Mutating a minibinder against a DUF952 domain-containing protein

The target was a DUF952 domain-containing protein from a Parvularculaceae bacterium.

Target sequence: MTAIYKILSLADWRGALESGLVPPADIDRRDGFIHLSAEDQVLETARLHFAGREDLVAAEFCAEDFGDHLKWEASRGGALFPHLFAELRADKATLARRLVAADGGFEFGGDVE

Starting binder: SYFAYLIAELRRLVEAGDEEGAARLMEQIAEDLERSGISAMEFFRTNEQASELRRQVFRKDSW

Every structure and outcome here was predicted by computer, and no binding was measured.

Round 1. The binder was changed by Arg59Gln, with no net effect on predicted binding. The starting design had no dependable placement on the target, and the new loop glutamine only grazed target Ala74 and Ser75. The start remained the parent sequence.

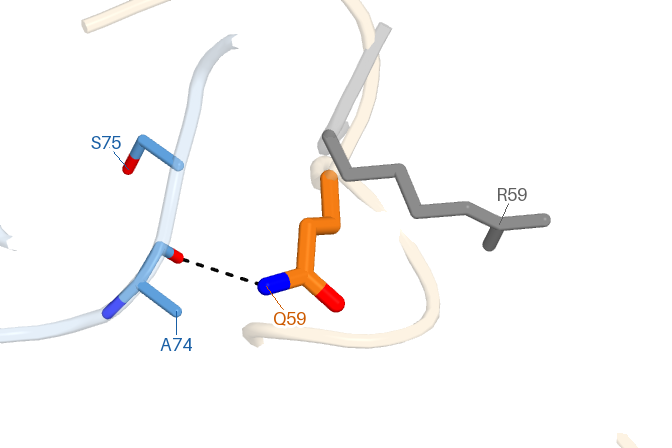
Arg59Gln beside target Ala74 and Ser75, with the old side chain gray, the new one orange and target residues blue. Each close-up shows one of several predicted models, with close polar atoms joined by dashes; a bond that most other predictions lack is treated as absent in the text.

Round 2. Given Met41Arg, the binder was expected to bind worse. This put a charge in place of a hydrophobic side chain in helix 3, but neither version docked convincingly, so contacts could not explain the drop.

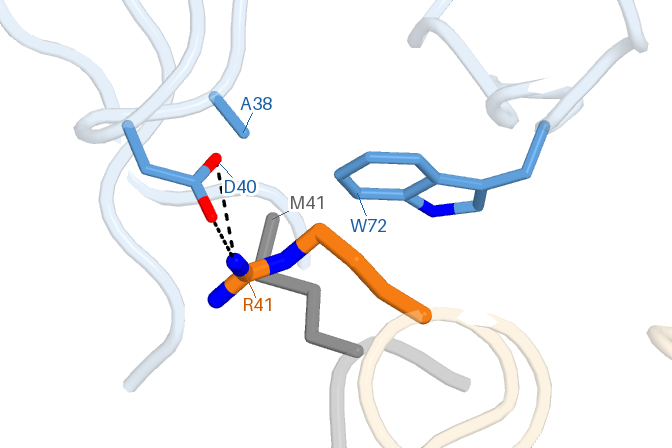
Met41Arg with target Ala38, Asp40 and Trp72, the old binder laid onto the new pose.

Round 3. Set against the parent sequence, Phe44Glu + Trp63Asn was predicted to be inferior. Aromatic rings disappeared from both helix 3 and the C-terminus. The placement stayed uncertain, and neither mutation could be blamed individually.

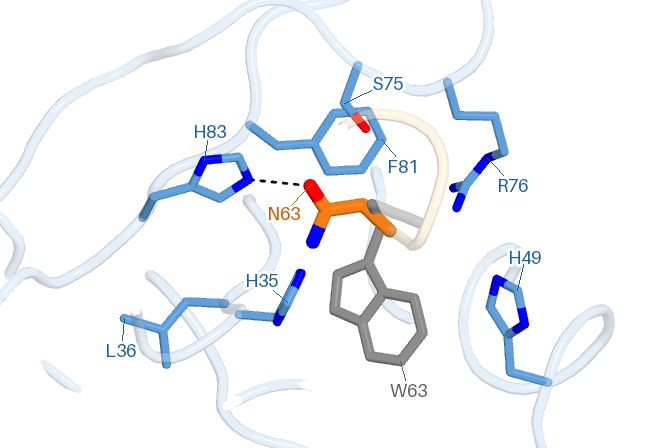
Trp63Asn with target His35, His49, Phe81 and His83.

Round 4. For Phe44Tyr, the computed verdict was stabilizing for binding. Tyrosine kept the ring and added a hydroxyl, and the previously unplaced residue now brushed target Asp31. A more polar ring may have suited that acidic neighbor, though the contact was thin evidence. This became the parent sequence.

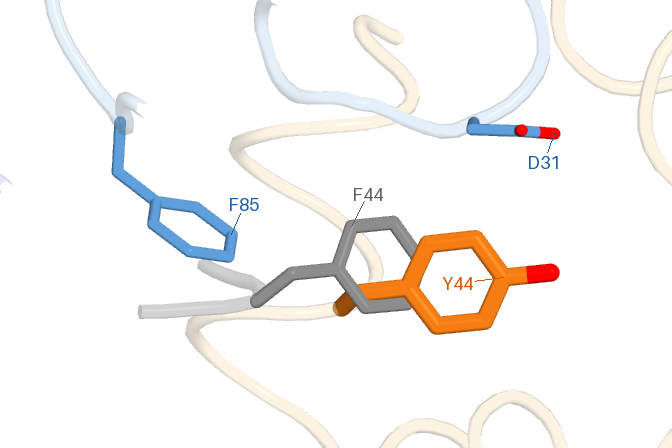
Phe44Tyr with target Asp31 and Phe85.

Round 5. With Thr46Val included, the binder was predicted to outbind the parent sequence by a wide margin. Neither side chain made lasting contact with the target, but the pose shifted. Binder Ala40 met target Glu87, and binder Phe43 and Tyr44 settled against target Gly32, while binder Ala30, Met41 and Arg54 left target Arg30, Gly32 and Phe33, respectively. Replacing a hydroxyl with a methyl may have changed how helix 3 sat within the binder. Val46 was carried forward.

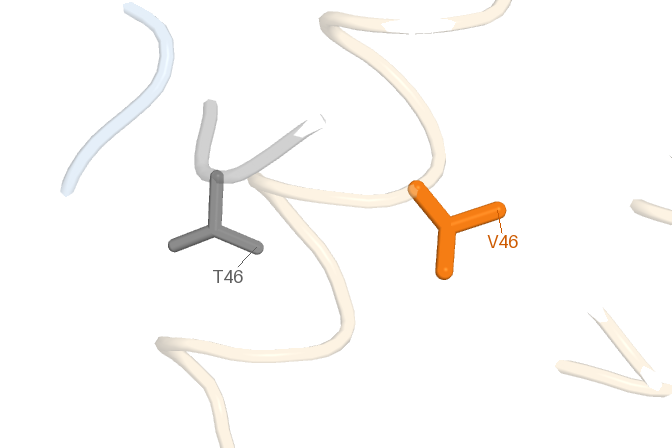
Thr46Val, the old binder laid onto the new pose, with no target residue close enough to draw.

Round 6. Carrying Phe43Glu + Ser62Asn, the binder bound far less readily in the model. Phe43 had rested on target Gly32, the backbone of Ser62 had hydrogen-bonded to target Arg76, and the variant had no reliable pose. Trading a ring for a charge beside glycine was a plausible cause, but was not tested alone.

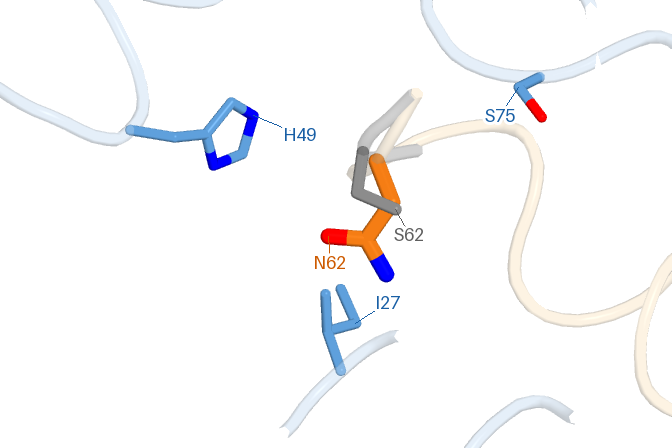
Ser62Asn with target Ile27, His49 and Ser75.

Round 7. Lys60Arg left predicted binding about where it was. In the binder's C-terminal loop, arginine preserved lysine's salt bridge to target Asp31, hydrogen bond to His35 and contact with Ser75, though not its packing against Phe33 and His83. Either long, positive side chain seemed to serve, and the parent sequence kept lysine.

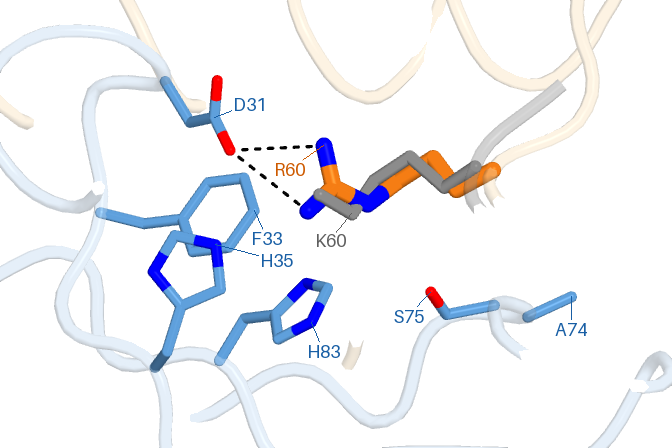
Lys60Arg with target Asp31, Phe33, His35, Ser75 and His83.

Round 8. With Asn47Trp + Trp63Ile, the binder was expected to bind much worse. Asn47 had lain against target Gly32 and Phe85. Trp63 had nestled among target Ile27, His35, Thr45, His49, Phe50 and Phe81, its backbone hydrogen-bonded to Ser75 and His83. The variant could not be placed reliably, perhaps from crowding at 47, an underfilled pocket at 63, or both.

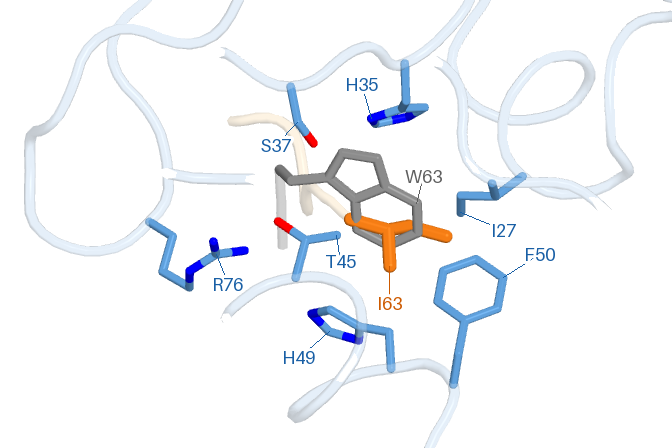
Trp63Ile with target Ile27, His35, Thr45, His49 and Phe50.

Round 9. The Asn47Ala + Asp61Asn variant compared unfavorably with the parent sequence in predicted binding. Ala47 still touched target Gly32 and Phe85, but Asn61 lost the aspartate's light contacts with target His49, Ser75 and Arg76. The pose moved, giving binder Glu52 a salt bridge to target Lys71 while breaking the one between binder Lys60 and target Asp31. The two mutations' effects could not be separated.

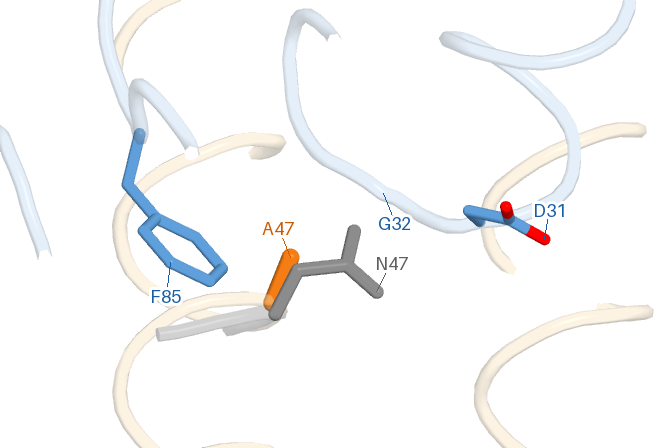
Asn47Ala with target Asp31, Gly32 and Phe85.

Round 10. Ala30Gly + Glu48Asn was computed to be strongly destabilizing for binding, and the pose became uncertain. Ala30, in helix 2, had no persistent target contact, whereas Glu48, in helix 3, had leaned on target Lys71 and Phe85 and formed a salt bridge with that lysine. Asparagine lacked the charge and reach for this, although glycine could also have loosened helix 2.

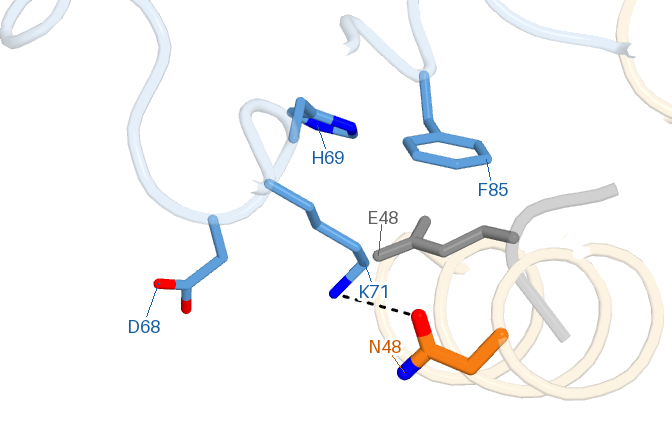
Glu48Asn with target Lys71 and Phe85.

Round 11. With Trp63Glu, the binder was predicted to fall far short of the parent sequence. Glutamate hydrogen-bonded to target Ser75 and His83 and still touched Phe81, but lost the ring's packing against Ile27, His35, Thr45, His49 and Phe50. Binder Lys60 also lost its hydrogen bond to target His35. Polar contacts apparently could not replace a large ring in this aromatic-rich pocket.

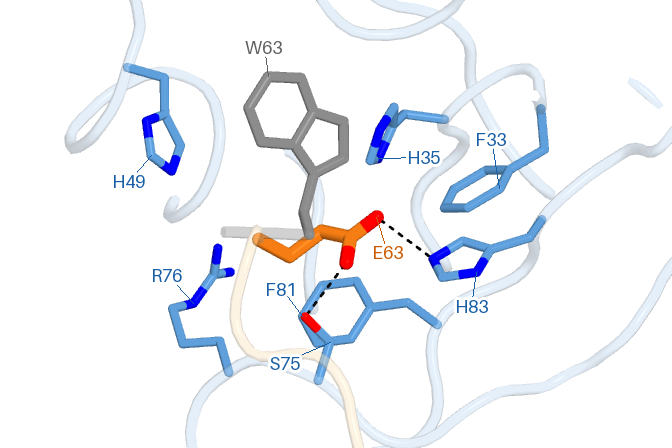
Trp63Glu with target His35, His49, Ser75, Phe81 and His83.

Round 12. After Glu48Lys + Lys60Leu, the modelled binder engaged the target far less readily and had no trustworthy pose. Both positions had formed salt bridges. Lys48 would have faced the like charge of target Lys71, and Leu60 could not pair with target Asp31, so either might have done the damage.

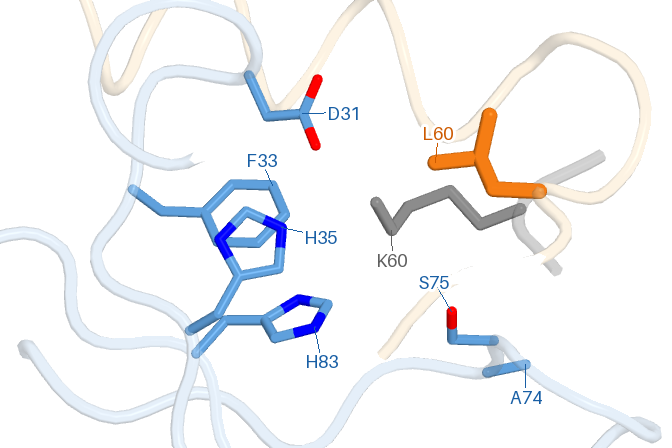
Lys60Leu with target Asp31, Phe33, His35 and His83.

Round 13. Changing the binder by Arg55Glu impaired predicted binding. This helix 3 arginine had lain against target Glu73. Glutamate kept that contact and added a hydrogen bond to the backbone of target Ala74, but brought two negative charges together. Repulsion probably outweighed the new bond.

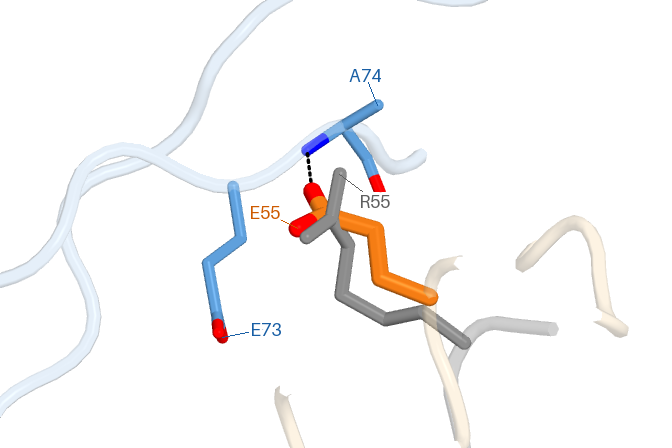
Arg55Glu with target Glu73 and Ala74.

Round 14. Given Glu48Ile + Trp63Tyr, the binder was expected to bind far worse, and no dependable pose emerged. Isoleucine could not form the salt bridge to target Lys71, and tyrosine offered the terminal pocket a smaller ring. The pairing left open whether tyrosine alone would have been tolerated.

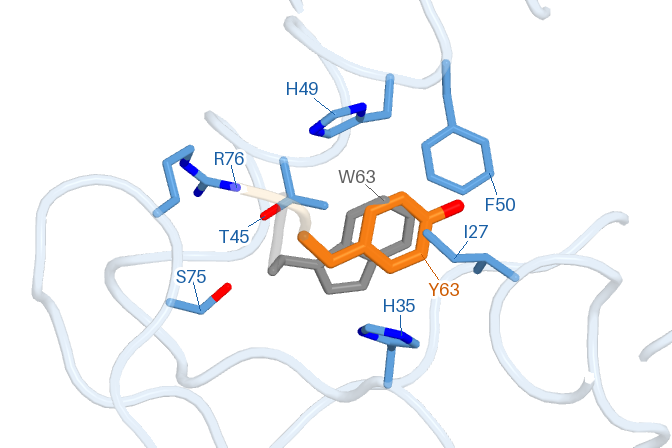
Trp63Tyr with target Ile27, His35, Thr45, His49 and Phe50.

Round 15. Against the parent sequence, Asp61Thr was predicted to be far inferior. Asp61 had only skimmed target His49, Ser75 and Arg76, so its contacts hardly explained why the pose became unreliable. Aspartate may have shaped the loop between binder Lys60 and Trp63, or complemented the charge of target Arg76.

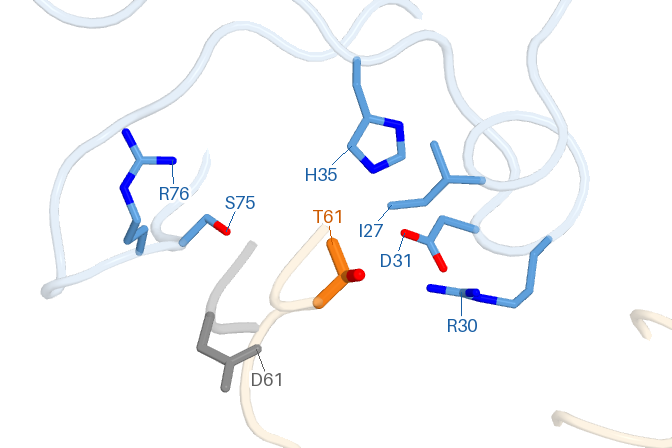
Asp61Thr with target Asp31, His35, Ser75 and Arg76, the variant laid onto the earlier design's pose.

Round 16. The computed verdict on Asn47Leu was strongly destabilizing. Leucine made only glancing contact with target Gly32 and Phe85, where asparagine had fitted closely, and binder Phe43 and Tyr44 came away from Gly32. A new salt bridge from binder Arg54 to target Asp31 did not compensate. The bulkier, nonpolar side chain may have disturbed the seating of helix 3.

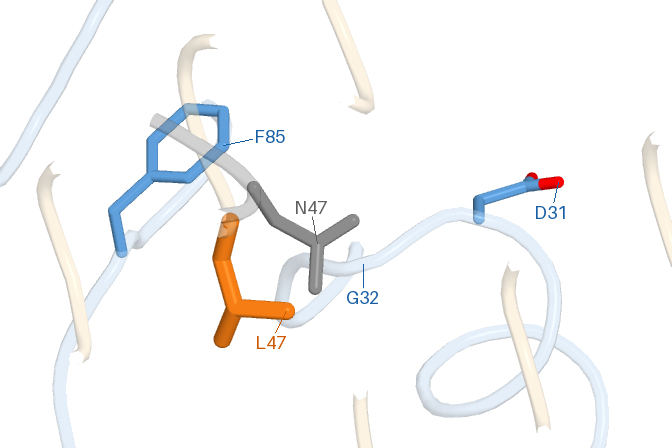
Asn47Leu with target Asp31, Gly32 and Phe85.

Round 17. With Ala30Lys + Phe43Tyr, the binder was predicted to outbind the parent sequence. Lys30 reached lightly to target Arg29 and Arg30, which alanine had not done. Tyr43 brushed target Arg29 and Gly32, where phenylalanine had sat more firmly on Gly32. Binder Tyr44 lost target Phe33, and binder Lys60 came near the like charge of target Arg30. These contacts did not explain the gain, and neither mutation was isolated. Both joined the parent sequence.

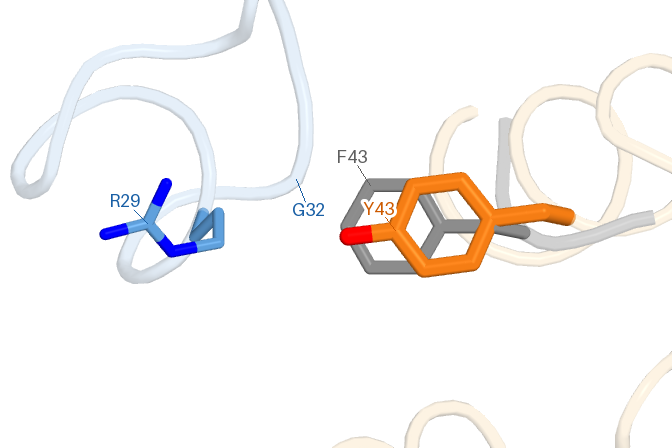
Phe43Tyr with target Arg29 and Gly32.

Round 18. Carrying Glu48Met, the binder bound far less readily in the prediction. Methionine lay against target Gly32, Phe85 and Ala86, but the salt bridge to Lys71 was gone. The pose shifted, pulling binder Ala40 off target Glu87 and binder Tyr44 off target Phe85 and Glu87. This single mutation suggested that the charge pair helped hold helix 3 in register.

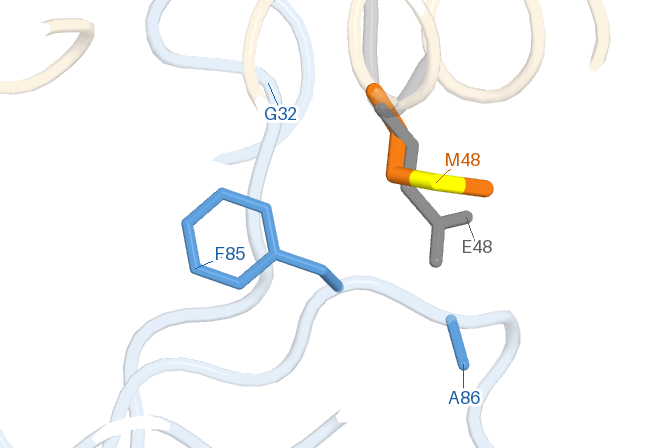
Glu48Met with target Gly32, Phe85 and Ala86, the old binder laid onto the new pose.

The best design came from round 17 and carried Ala30Lys + Phe43Tyr + Phe44Tyr + Thr46Val. It was predicted to bind far better than the start, with a confidently modelled interface.

Final binder: SYFAYLIAELRRLVEAGDEEGAARLMEQIKEDLERSGISAMEYYRVNEQASELRRQVFRKDSW

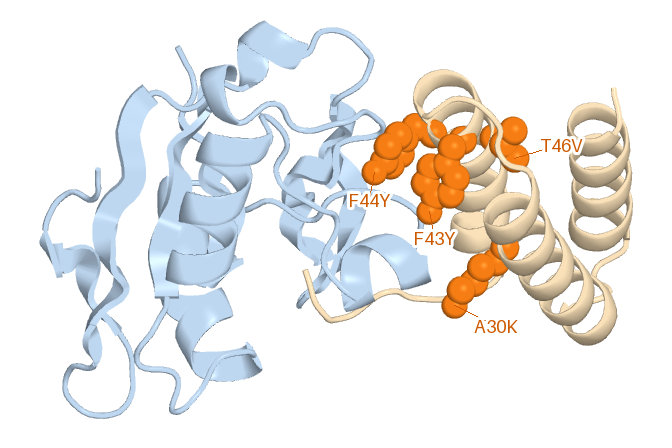
The final complex, target pale blue and binder pale orange, with side chains that differ from the start as orange spheres.

The predictions favored a binder that held this target through its C-terminal loop and helix 3. In the loop, they favored tryptophan at 63 for the pocket around target His35, His49, Phe50 and Phe81, lysine or arginine at 60 for target Asp31, and aspartate at 61. The backbone at 62 added hydrogen bonds to target Ser75 and Arg76.

Along helix 3, they favored tyrosine at 44 against target Gly32 and Phe85 to Glu87, asparagine at 47 beside Gly32, glutamate at 48 for Lys71, and arginine at 55 beside Glu73. Binder Ala40 and Ser51 supplied small contacts with target Glu87 and Phe85. Valine was preferred at 46 despite making no lasting target contact, while Lys30 and Tyr43 were supported only as a pair.

The changes to avoid, by these predictions, were an acid at 55 or 63, loss of the negative charge at 48, leucine at 47 and threonine at 61. New contacts generally failed to make up for disturbing the existing anchors.